# Shaping a minibinder against a bacterial dehydratase

The surface this binder covers is a patchwork of short helices, loops and strands, with hydrophobic side chains and backbone groups lying among charged residues. It belongs to a 3-hydroxyacyl-ACP dehydratase from Mucilaginibacter, and the binder is a helical protein of 65 residues.

Target sequence: MPVNNNDLFHVLRIDKLDGMIVAKLGIDRDSEILKGHFPGHPVVPGACMLQVVKDVLEDSLGTTLRLKKADHLKFMSLVDPTERETVQLEIVYRDAGQEETFVTAKVSADENICFKLQCTFVKI

Starting binder: MTPKEYFEKEFGGDIEKLKKYYEKYYKKPGIDFEEIEKALIEENPEENPEKLFEKLMELFFGVPQ

Structure prediction before any mutation:
Amino acid sequence: MPVNNNDLFHVLRIDKLDGMIVAKLGIDRDSEILKGHFPGHPVVPGACMLQVVKDVLEDSLGTTLRLKKADHLKFMSLVDPTERETVQLEIVYRDAGQEETFVTAKVSADENICFKLQCTFVKI
Amino acid sequence: MTPKEYFEKEFGGDIEKLKKYYEKYYKKPGIDFEEIEKALIEENPEENPEKLFEKLMELFFGVPQ
């Protein structure tokens, strides 16, 4: 089967504590996403930052998750892939009965927060 | 250029073209554009199409206020 190569991020380093994940992510500048978003003006899509939170959390927990509710989803600044090679991801999570996981996450470039998320995932 | 101006220029103001563009790039199990839309609708239960559209533009462009 064809391998989907549309991932925008790859994990360079990951540190896990109880209820907390901190990761350094590399930006895949050759991603098909950046070629189309947008021609001559590459910008990391906000949706990709949401996706990477889910992907990293699923991999770290060994479970499959579905987004149930987004309580807070805010984009603070653009991530320009021509200006930076990496971003940092922080995920704070806790289980809350009924197969739910509450998540607070942020993506940062240096000292600037680019994306903040508060949401609830359900385990599938 | 504002996210709305860019959307009108590059996609003709057609949200379905933008959605189809992103569907091409989001072929992962467990999350897709429909799940994101559903979560945004549940956050904004008014079902106000203009507010939902604004949230989608923020999501796709990642542009602060």

All structures and outcomes here are computed predictions about the interface, not measurements. Each trial makes substitutions in the binder and is compared with the parent, the best design so far.

## 1. Y26→F

The predicted effect of Y26→F on target engagement is negligible. In the binder's second helix, Y26 packs against target A47 and C48, while phenylalanine keeps only A47. The hydroxyl seems dispensable here, and the parent stays.

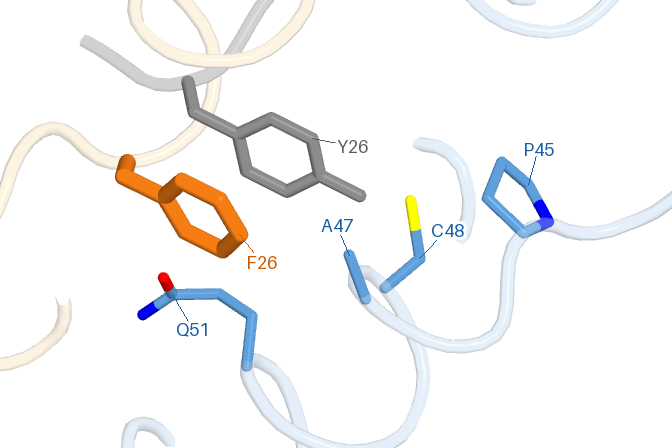
Y26→F beside target P45, A47, C48 and Q51, with the old side chain gray, the new one orange and the target's residues blue. Only one of the repeated predictions is pictured each time, with dashes for its possible hydrogen bonds; some don't hold up in repeat predictions, and the text doesn't count them.

## 2. E43→I + E58→M

This variant's affinity is estimated to be lower than the parent's. Binder E43, in the third helix, lies against target A70 and D71, and E58, in the fourth, against target F75. With both glutamates made hydrophobic, the binder cannot be placed reliably, and neither substitution can be singled out. Both are dropped.

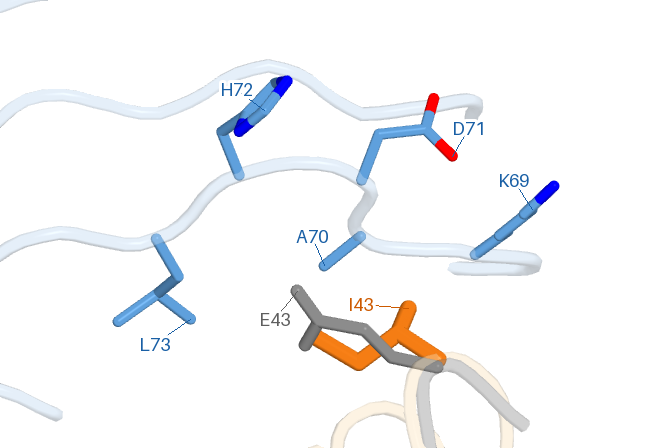
E43→I near target K69, A70, D71, H72 and L73.

## 3. F60→Q

Carrying F60→Q, the design is probably a weaker binder. F60, in the fourth helix, hydrogen-bonds through its backbone to target H37. Glutamine has the same backbone, yet the variant's pose is uncertain. Perhaps a hydrophobic side chain holds this segment in place, and F60 stays.

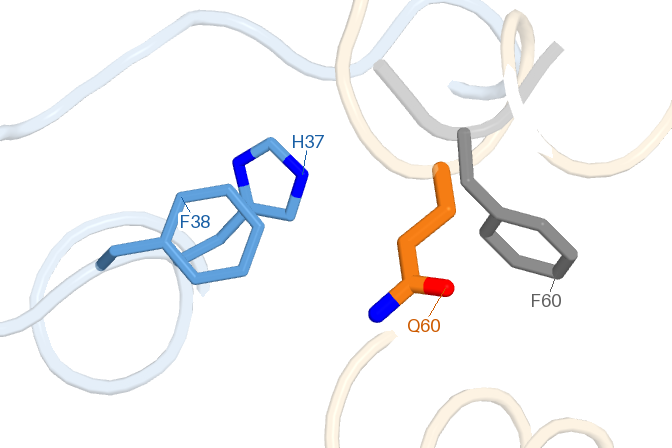
F60→Q near target H37 and F38.

## 4. E43→D + L59→F

The modelled grip neither tightens nor loosens. The shorter D43 gives up target A70 and D71. In the fourth helix, F59 preserves leucine's backbone bonds to target G46 and A47 and its packing on A47 and F75, but loses L73. The pair is tolerated but not kept.

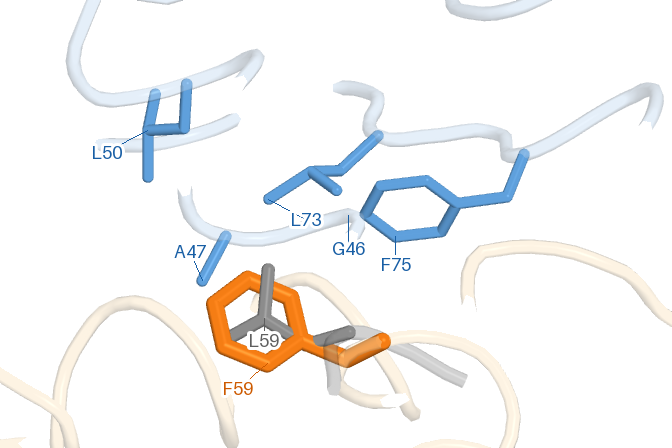
L59→F among target G46, A47, L50, L73 and F75.

## 5. Y6→W

Judged against the parent, Y6→W brings no appreciable change in predicted binding. Either aromatic residue in the first helix rests on target F38, so the larger ring apparently adds little. Tyrosine remains.

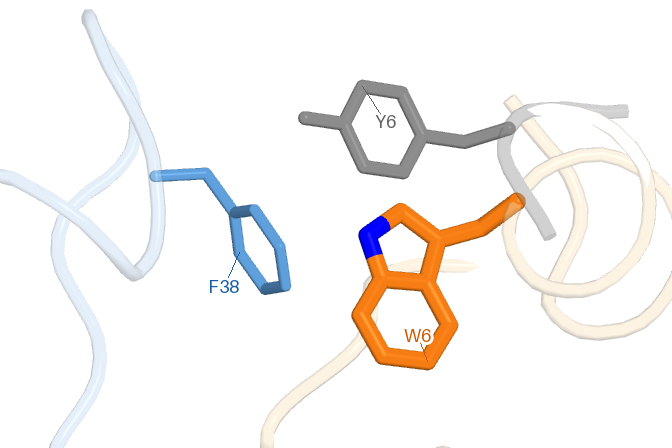
Y6→W beside target F38, with the old binder laid onto the new pose.

## 6. P29→Y + F60→I

Predicted target engagement improves with P29→Y + F60→I. Proline, at the end of the second helix, only grazes target K54, whereas tyrosine packs on target N6, E32 and I33. I60 retains the backbone bond to target H37.

The pose shifts: binder Y25 gains hydrogen bonds to the backbone of target E32, I33 and G36, while binder K28 loses its salt bridges to target D7 and D55. The added packing and bonds may outweigh that loss, though the credit belongs to the pair. This becomes the parent.

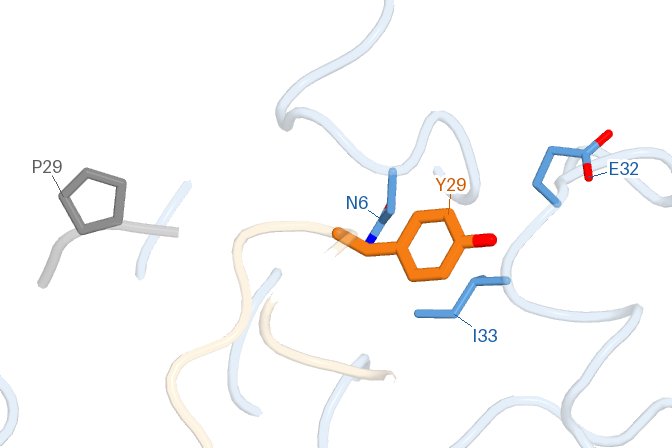
P29→Y against target N6, E32 and I33, with the old binder laid onto the new pose.

## 7. F33→W

The F33→W variant's affinity is estimated to be close to the parent's. Both rings, in the third helix, merely brush target A47, which suggests a peripheral position. F33 stays.

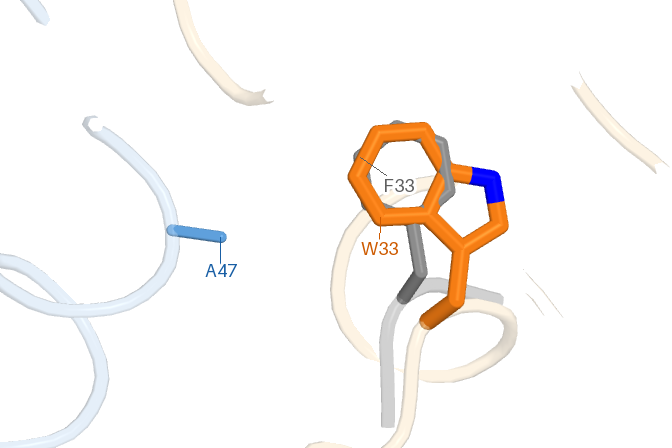
F33→W near target A47.

## 8. I31→F

With I31→F, the design is probably a much weaker binder. I31 sits in the loop after the second helix, tucked against target C48 and Q51. Phenylalanine yields no dependable pose, possibly because its rigid ring is too bulky for that space. It is discarded.

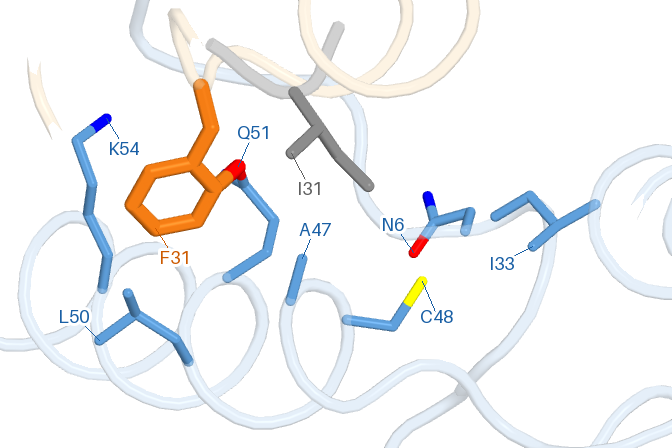
I31→F among target N6, I33, A47, C48, L50, Q51 and K54.

## 9. Y26→F

The predicted grip tightens with Y26→F on this parent. Both rings pack on target I33, P45 and A47, so the contacts alone do not explain the gain. Since the pose shifted, position 26 faces a nonpolar patch that may suit a ring without a hydroxyl, which could be why the same substitution was neutral in trial 1. F26 is carried forward.

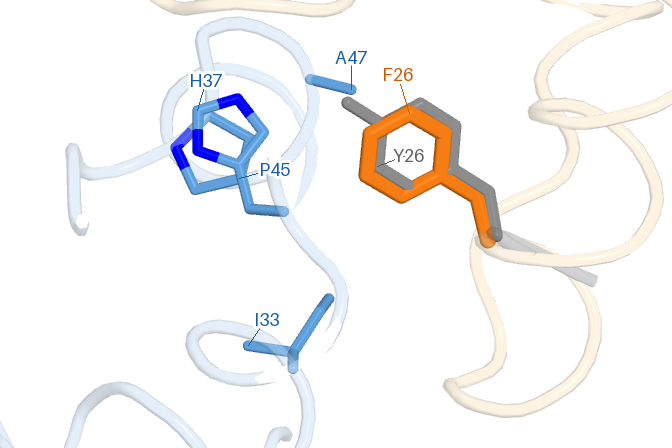
Y26→F among target I33, H37, P45 and A47.

## 10. I36→Y

Relative to the parent, I36→Y improves computed binding. Isoleucine, in the third helix, reaches only target L50. Tyrosine extends across target L50, Q51, K54 and L67 and hydrogen-bonds to Q51. A ring with a polar tip seems well matched to this mixed surface. Binder N44 also gains a bond to the backbone of target A70, and the variant becomes the parent.

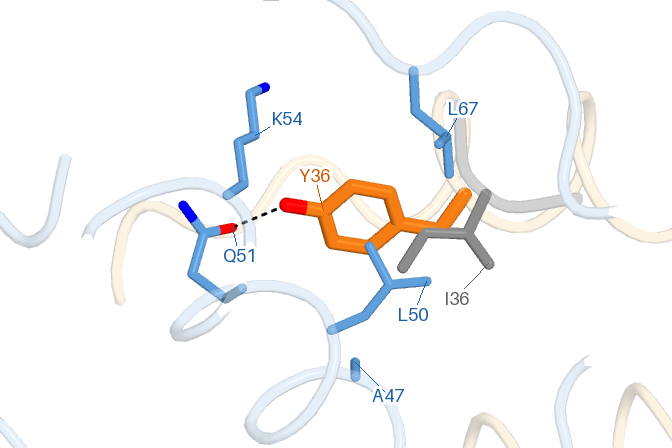
I36→Y among target A47, L50, Q51, K54 and L67.

## 11. I31→V

I31→V leaves predicted engagement comparable to the parent's. Valine trades target C48 and Q51 for A47. Binder D32 picks up bonds to target Q51 and K54, while binder A39 and N44 lose theirs to target A70. These changes may cancel, and I31 is retained.

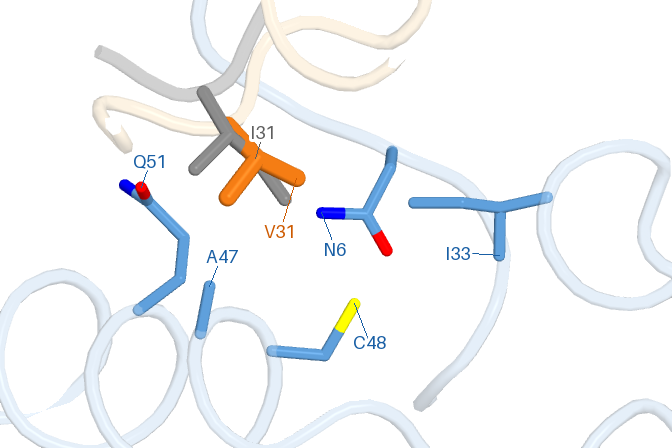
I31→V near target N6, I33, A47, C48 and Q51.

## 12. Y25→E + G62→W

Affinity is estimated to fall far below the parent's. In the second helix, Y25 packs on target I33, G36 and H37 and bonds to the backbone of I33 and G36, while glutamate makes no lasting contact.

In the binder's tail, G62 only skims the target. Tryptophan packs widely, including on target V44, F75 and F115, but binder V63 and P64 lose contacts with target F75, M76 and L78. Either substitution could be responsible, and both are dropped.

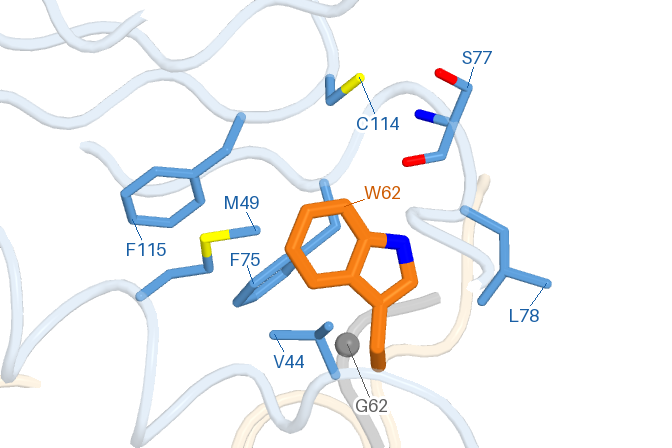
G62→W among target V44, M49, F75, S77, L78, C114 and F115.

## 13. Y6→M + Y29→D

Carrying this pair, the design probably binds far more weakly. M6 gives up tyrosine's packing on target F38 and P39, and D29 gives up packing on target E32 and I33 and a bond to the E32 backbone. The pose moves, and binder Y25 loses its bonds to the target backbone. The rings may brace this side together, though their roles cannot be separated. Both tyrosines stay.

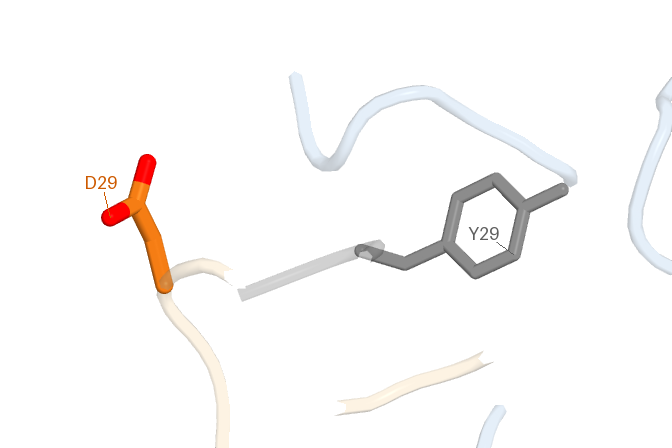
Y29→D, with the old binder laid onto the new pose and no target residue close enough to draw.

## 14. E47→L + L52→R

The modelled grip tightens. Neither binder position, 47 in a loop or 52 in the fourth helix, touches the target steadily before or after. Further along that helix, K55 and E58 gain hydrogen bonds to the backbone of target L73 and F75, although K55 also nears the like-charged target K74. The benefit looks indirect, perhaps through how the helix sits. Both substitutions join the parent.

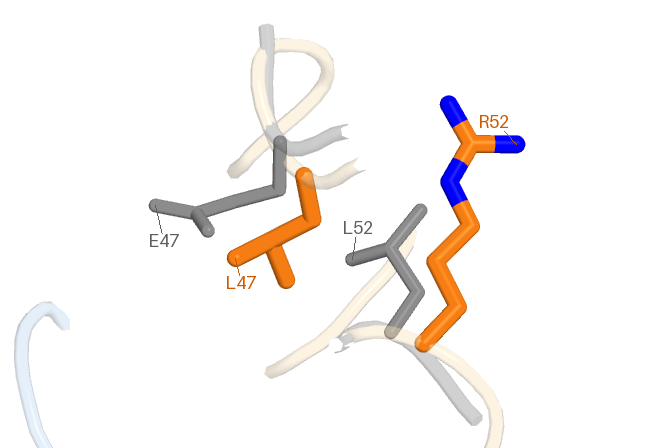
E47→L + L52→R, with no target residue close enough to draw.

## 15. L40→A + L59→I

Against the parent, this pair makes no real difference to predicted binding. In the third helix, alanine loses most of leucine's contact with target A70 and L73. I59 keeps the backbone bonds to target G46 and A47 and adds packing on target L50 and L73, possibly compensating. The parent stands.

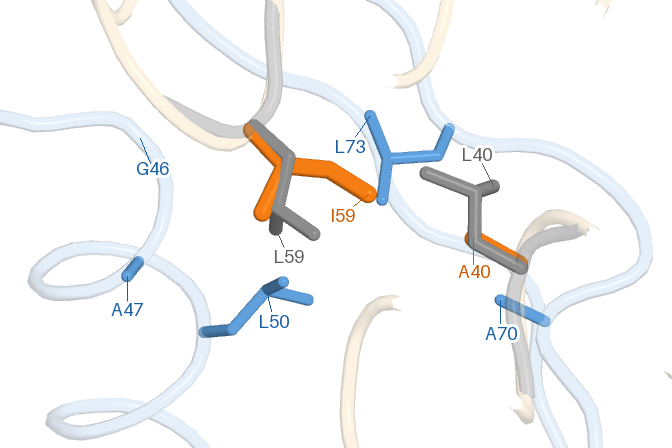
L40→A + L59→I near target G46, A47, L50, A70 and L73.

## 16. I60→K

Predicted engagement drops sharply with I60→K. The backbone of I60 bonds to target H37 and G46, but with lysine the complex has no trustworthy pose. As with glutamine, a polar side chain seems unable to support this segment. Isoleucine stays.

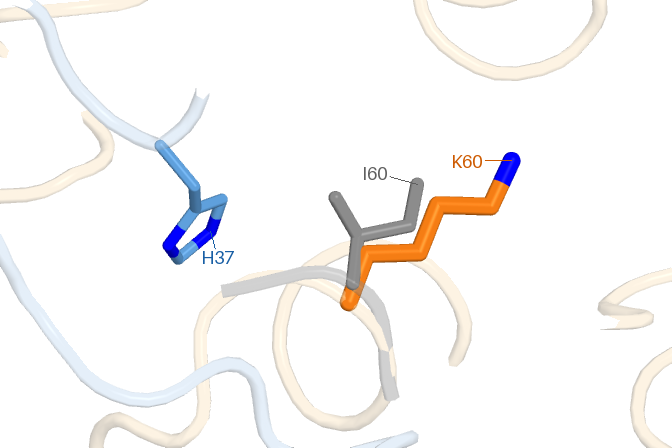
I60→K near target H37.

## 17. N44→M

The N44→M variant's affinity is estimated to be lower than the parent's. In the loop after the third helix, N44 hydrogen-bonds to the backbone of target A70. Methionine lacks the amide and makes no stable contact, which plausibly explains the loss. It is not kept.

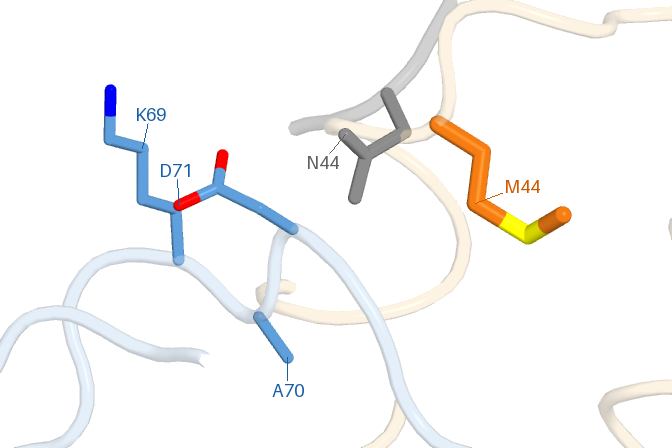
N44→M near target K69, A70 and D71.

## The final design

The best design comes from trial 14 and carries Y26→F + P29→Y + I36→Y + E47→L + L52→R + F60→I. It has a confidently modelled interface and is predicted to bind far better than the start.

Final binder: MTPKEYFEKEFGGDIEKLKKYYEKYFKKYGIDFEEYEKALIEENPELNPEKRFEKLMELIFGVPQ

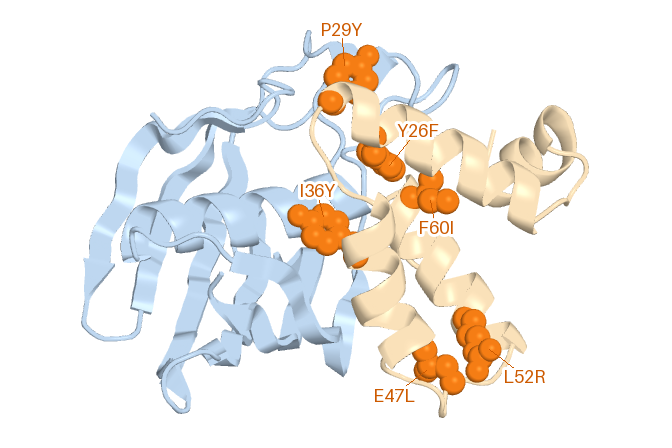
The final complex, with the target pale blue, the binder pale orange and side chains that differ from the start as orange spheres.

## What this target wants

The predictions favor aromatic residues on the binder: Y6 against target F38, Y25 and Y29 around target I33, and F26 over target P45 and A47. The support for Y6, Y25 and Y29 comes largely from paired substitutions. At binder position 36, they favor tyrosine, which both packs on target L50 and bonds to Q51.

They also favor hydrogen bonds to the target's backbone, from binder N44, K55 and E58 along target A70 to F75, and from the main chain of binder residues 59 and 60 at target G46 and A47. Binder position 59 accepts several hydrophobic side chains, 60 does best with a hydrophobic one, and 31 suits a compact, branched one.

The predictions argue against a bulky ring at binder position 31, glutamine or lysine at 60, losing the amide at 44, and the tested pairs that replace Y25 or Y29 with an acid.